The target was a DUF4429 domain-containing protein from Bacillus.

Target sequence: MKSVKLVTGKLTVDNEKVTIKPNMINRLLGKRTIDIYFEDITKVDVRKPSLFTRGVISFKFTPRTGYKKGKIGLASQDNSLIFKKKHRKFIAEVVSTIGK

Starting nanobody, numbered sequentially along the chain: QVQLVESGGGLVQPGGSLRLSCAASRSLSSFSVVGWYRQAPGKERESVASHWSDDDPEYADSVKGRFTISRDNAKNTVYLQMNSLKPEDTAVYYCTTRDLITGRFSWGQGTQVTVSS

Folding the sequences together gives this model.
Amino acid sequence: MKSVKLVTGKLTVDNEKVTIKPNMINRLLGKRTIDIYFEDITKVDVRKPSLFTRGVISFKFTPRTGYKKGKIGLASQDNSLIFKKKHRKFIAEVVSTIGK
Amino acid sequence: QVQLVESGGGLVQPGGSLRLSCAASRSLSSFSVVGWYRQAPGKERESVASHWSDDDPEYADSVKGRFTISRDNAKNTVYLQMNSLKPEDTAVYYCTTRDLITGRFSWGQGTQVTVSS
């Protein structure tokens, strides 16, 4: 289990899921902590960071039965995190762990 | 629309120093990142240094430890202090900003830095 504070929230990876915990600003904007199990992930997209561009990691996934998309449950928008150049190794480890 | 005006370039001997300035026509708080690119003759433009609005500065490996980026928000000005200059630092240096909301890049006209004996 490894956890790193990124730009827009904290990303935690264990042996079966990732957990996205939004930072304070994004919580005020209505984003919530979500768990995304590896078996539900269909794609992991990564945009690489540079000196003038933050990186982005996004988890495309199949919502579980009964999950409803609402004002505060924006799964497709809650499924991304912005990260810095110094986070590149951790992001690569997350992608490798998921295997997608 | 933002205007960026670079100054402080010139001819300097190896080992010397220069300080570049970039005056912006808007508050620096309107940018997510400000900084510098450079382009040497016959080469692709490369990023040199960046300063994010509330984060530590970042540098290209080739200039780390020799260059220091800073900003003065009251003057809407970004600086690049260049020490221990080398001939390979010879380039046109461009002030560069990225709009906080739109993500659009803006570029100055550039200032020439020449490091030669």

Nothing was measured in the lab: every structure was a prediction, and every effect was judged by computation.

The first mutant carried W52G in the nanobody's CDR2, and the modelled interface deteriorated sharply. In the parent, the best design so far, this tryptophan lay against target F52, T53 and R54 and hydrogen-bonded to the backbone of target L51. Glycine has no side chain to do either job, which probably explained why no reliable binding pose emerged.

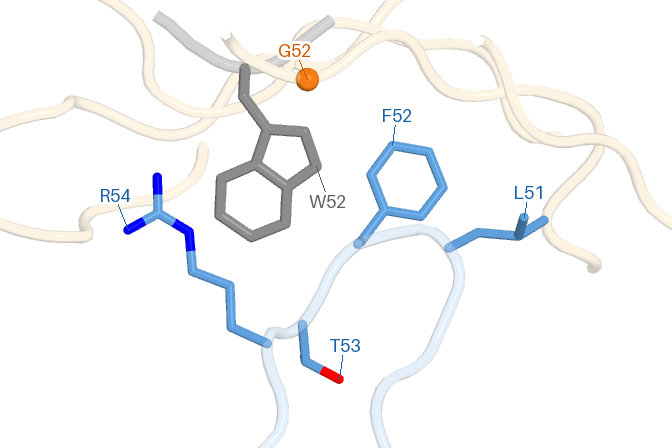
W52G, with the old side chain in gray, the new residue in orange and target L51, F52, T53 and R54 in blue. Only one of the repeated predictions is pictured each time, with dashes for its possible hydrogen bonds; only those that persist from model to model count as bonds in the text.

With S30L in CDR1, the modelled interface improved. Neither serine nor leucine touched the target consistently, but nanobody R98 gained packing against target F52, so the benefit may have been indirect. This mutant became the parent.

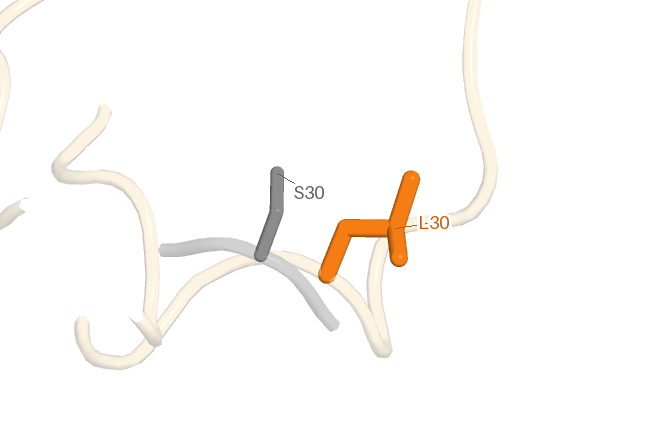
S30L, with no target residue near enough to draw.

The next mutant combined E58P and Y59F in CDR2 with F105Y in CDR3, and its modelled interface deteriorated badly. E58 had rested against target K85, Y59 had grazed target L51 and K85, and F105 had pressed on target F52. The complex could no longer be placed with confidence, and no single substitution could be blamed.

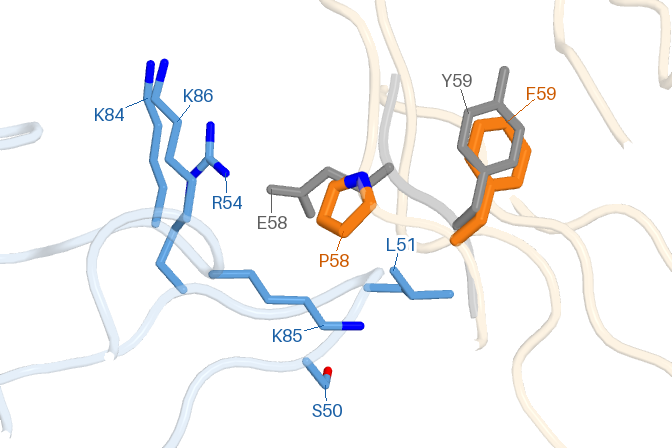
E58P and Y59F laid onto the parent's pose, near target L51, R54, K84 and K85.

Joining D54L and E58P in CDR2 to R98L in CDR3 made the modelled interface deteriorate severely. In the parent, D54 formed a salt bridge with target R54, E58 met target K85, and R98 both packed against target F52 and hydrogen-bonded to its backbone. Nonpolar side chains could not supply those polar bonds, a possible reason why the pose became uncertain.

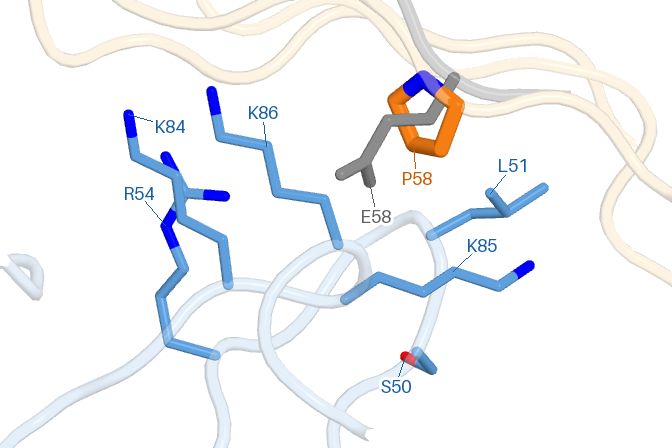
E58P overlaid on the parent's pose, with target L51, R54, K84 and K85.

R98I was tried alone, and the modelled interface deteriorated greatly. Isoleucine is hydrophobic, but it lacks arginine's reach and its side chain cannot donate a hydrogen bond to the backbone of target F52. The lack of a dependable pose suggested that a greasy surface was not enough here.

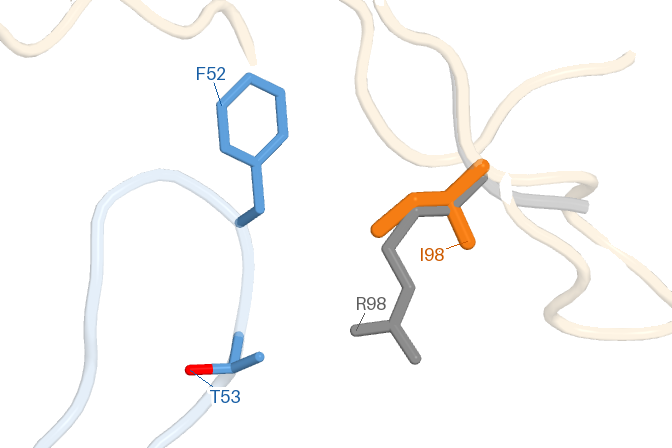
R98I beside target F52 and T53.

A mutant with S50V and E58Y in CDR2 and R98N in CDR3 showed a large deterioration of the modelled interface. Nanobody S50 had nestled against target L51 and F52 and hydrogen-bonded to the L51 backbone, and valine has no hydroxyl to offer. The residues facing target K85 and F52 changed too, so the loss of a credible pose had several possible causes.

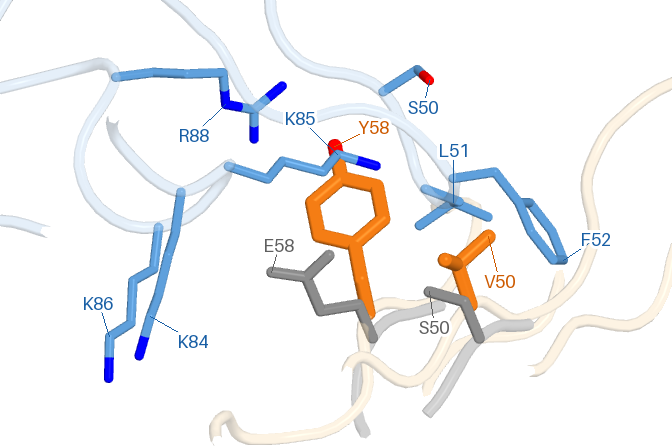
E58Y and S50V laid onto the parent's pose, near target L51, F52, K84 and K85.

With R98N by itself, the modelled interface deteriorated, though less steeply. Asparagine made no lasting contact where arginine had held target F52, and nanobody D55 stopped packing against target K84. Although it can donate hydrogen bonds, asparagine was probably too short to span the gap.

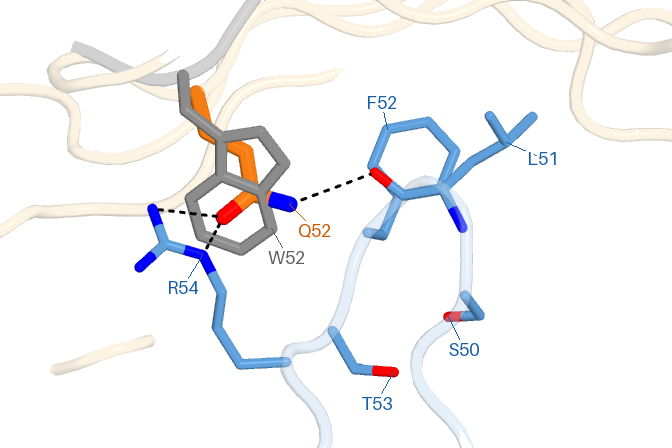
W52Q beside target S50, L51, F52, T53 and R54.

That mutant was preceded by one carrying only W52Q in CDR2, made from the same parent, whose modelled interface deteriorated sharply. Glutamine retains a hydrogen-bond donor, yet it gave no trustworthy pose. As with glycine, the likely loss was the broad tryptophan ring lying across target F52, T53 and R54. Neither W52Q nor R98N was kept.

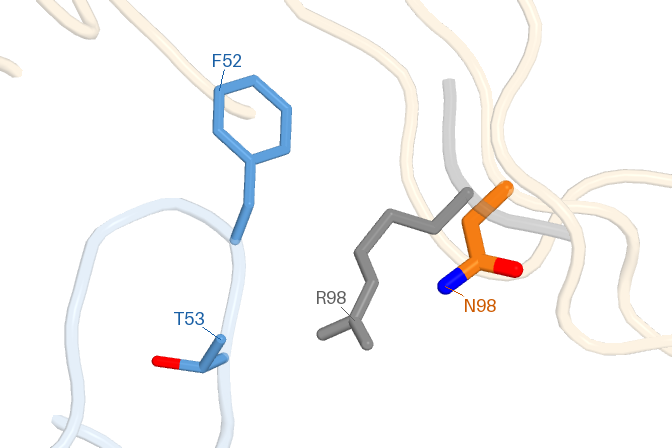
R98N beside target F52 and T53.

Then came D55G and E58N in CDR2 together with R104A in CDR3, and the modelled interface improved. Glycine gave up D55's packing and salt bridge with target K84, but nanobody D54 gained a bridge to that lysine and nanobody D56 gained one to target R54. N58 still leaned on target K85, while position 104 had no regular contact before or after. A more flexible loop may have let the aspartates face the positive charges, although no substitution was tested alone. All three passed into the new parent.

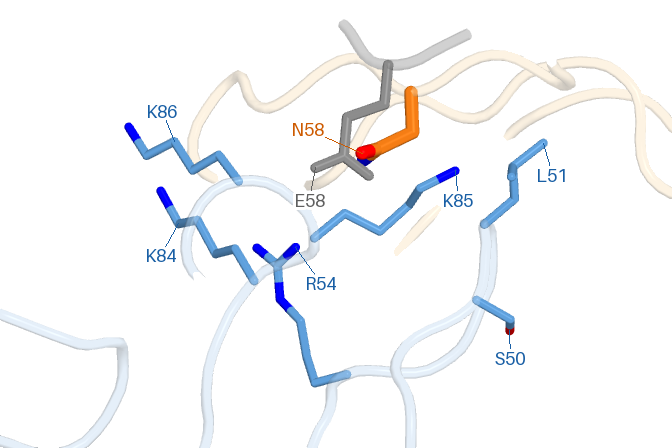
E58N among target L51, R54, K84 and K85.

On that parent, D54L caused the modelled interface to deteriorate heavily. The aspartate had paired with both target R54 and K84, and with leucine no convincing pose was found. This basic patch seemed to need a negative charge opposite it.

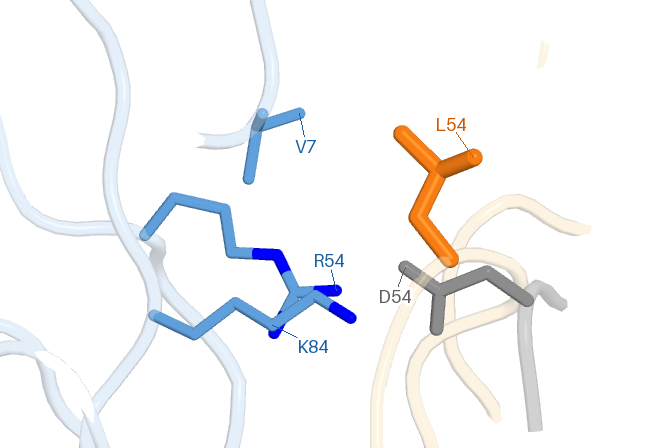
D54L superimposed on the parent's pose, with target V7, R54 and K84.

Y59W in CDR2 left the modelled interface essentially unchanged. Tyrosine had only brushed target L51 and K85, whereas tryptophan made a backbone hydrogen bond with K85. The added bond brought no clear advantage, and the parent kept its tyrosine.

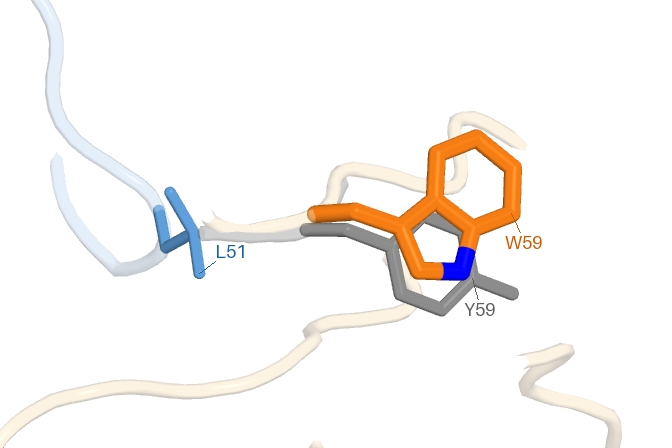
Y59W next to target L51.

After D56Y, also in CDR2, the modelled interface deteriorated markedly. The aspartate had formed a salt bridge with target R54 and rested against target K84, while tyrosine held on to neither. Nanobody W52 picked up packing against target L51, which apparently could not make up for the missing charge pair.

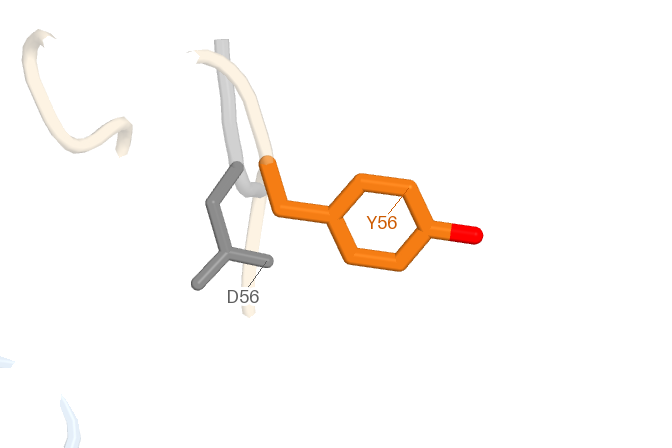
D56Y, with the parent laid onto the new pose and no target residue close enough to show.

The CDR1 substitution V33M produced a steep deterioration of the modelled interface. Methionine still touched target F52, as valine had, but nanobody R98 lost both its hydrogen bond and its packing there, and nanobody N58 parted from target K85. The longer side chain may have crowded the space around the phenylalanine.

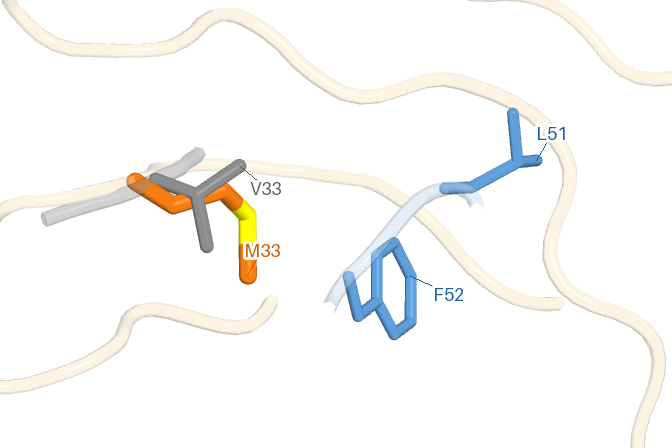
V33M with target L51 and F52.

When R98H was introduced in CDR3, the modelled interface deteriorated severely. Arginine's grip on target F52 gave way to a complex with no well-defined pose. Histidine, like isoleucine and asparagine, presumably lacked the combination of length and a hydrogen-bonding tip.

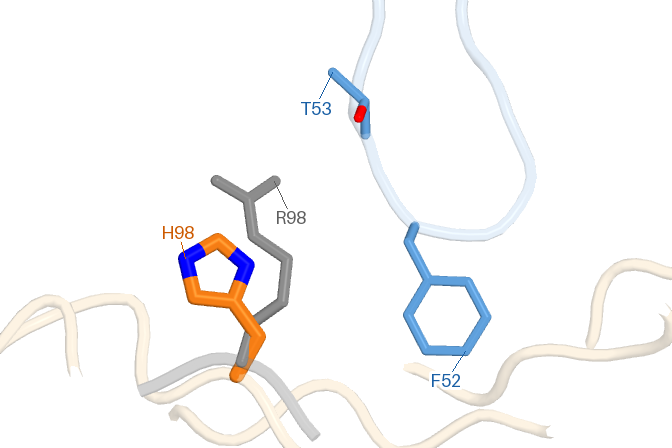
R98H laid onto the parent's pose, beside target F52 and T53.

P57I changed CDR2, and the modelled interface improved. Neither residue made persistent contact with the target, so the contacts did not explain the gain. Removing proline might have eased the backbone between nanobody D56 and N58. The substitution was carried forward.

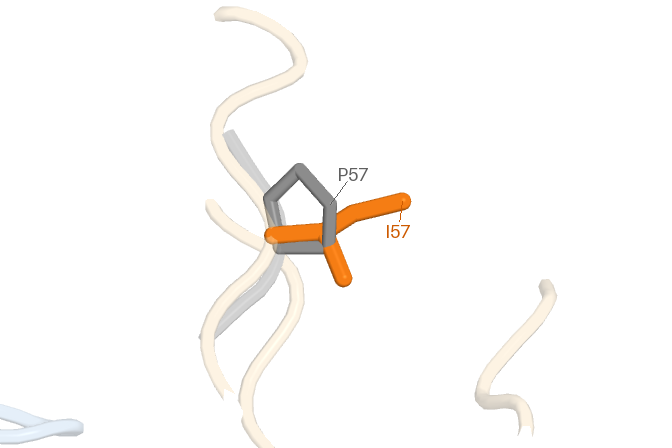
P57I, with no target residue within drawing distance.

Combining W52M, D54Y and N58Y in CDR2 made the modelled interface deteriorate greatly. The mutant lost the ring that covered target F52, T53 and R54, the charge that paired with target R54 and K84, and the asparagine that lay against target L51 and K85. Its pose was unreliable, in keeping with earlier results at nanobody positions 52 and 54, though the three effects could not be separated.

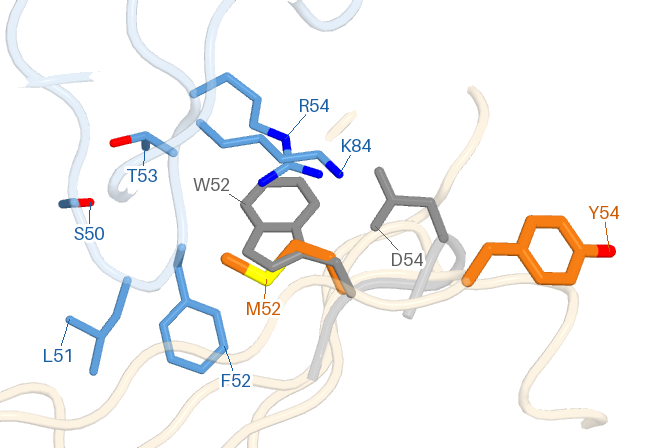
W52M and D54Y overlaid on the parent's pose, near target L51, F52, T53, R54 and K84.

The best design overall carried S30L, D55G, P57I, E58N and R104A. Its modelled interface was predicted with confidence and had improved greatly over the start.

Final sequence: QVQLVESGGGLVQPGGSLRLSCAASRSLSLFSVVGWYRQAPGKERESVASHWSDGDINYADSVKGRFTISRDNAKNTVYLQMNSLKPEDTAVYYCTTRDLITGAFSWGQGTQVTVSS

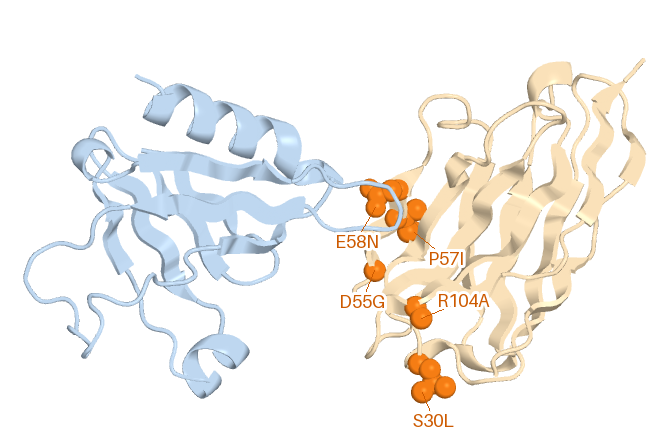
The whole final complex, with the target in pale blue, the nanobody in pale orange and side chains that differ from the start as orange spheres.

The predictions favored a binder that enclosed the target's loop residue F52. Nanobody V33, Y37, S47, S50, W52, T96, R98 and F105 surrounded it, while S50 and W52 hydrogen-bonded to the backbone of target L51 and R98 to that of target F52. Single substitutions pointed to a broad aromatic tryptophan at nanobody position 52, a long hydrogen-bonding arginine at 98 and a compact valine at 33.

Alongside this, the predictions favored aspartates at nanobody positions 54 and 56, facing target R54 and K84, and accepted a neutral asparagine at 58 against target L51 and the helix residue K85. The gains came from substitutions outside the group enclosing the phenylalanine, mostly at positions left without steady target contact. The changes to avoid were shrinking nanobody W52, shortening R98, enlarging V33 and trading the charge of D54 or D56 for a bulky neutral side chain.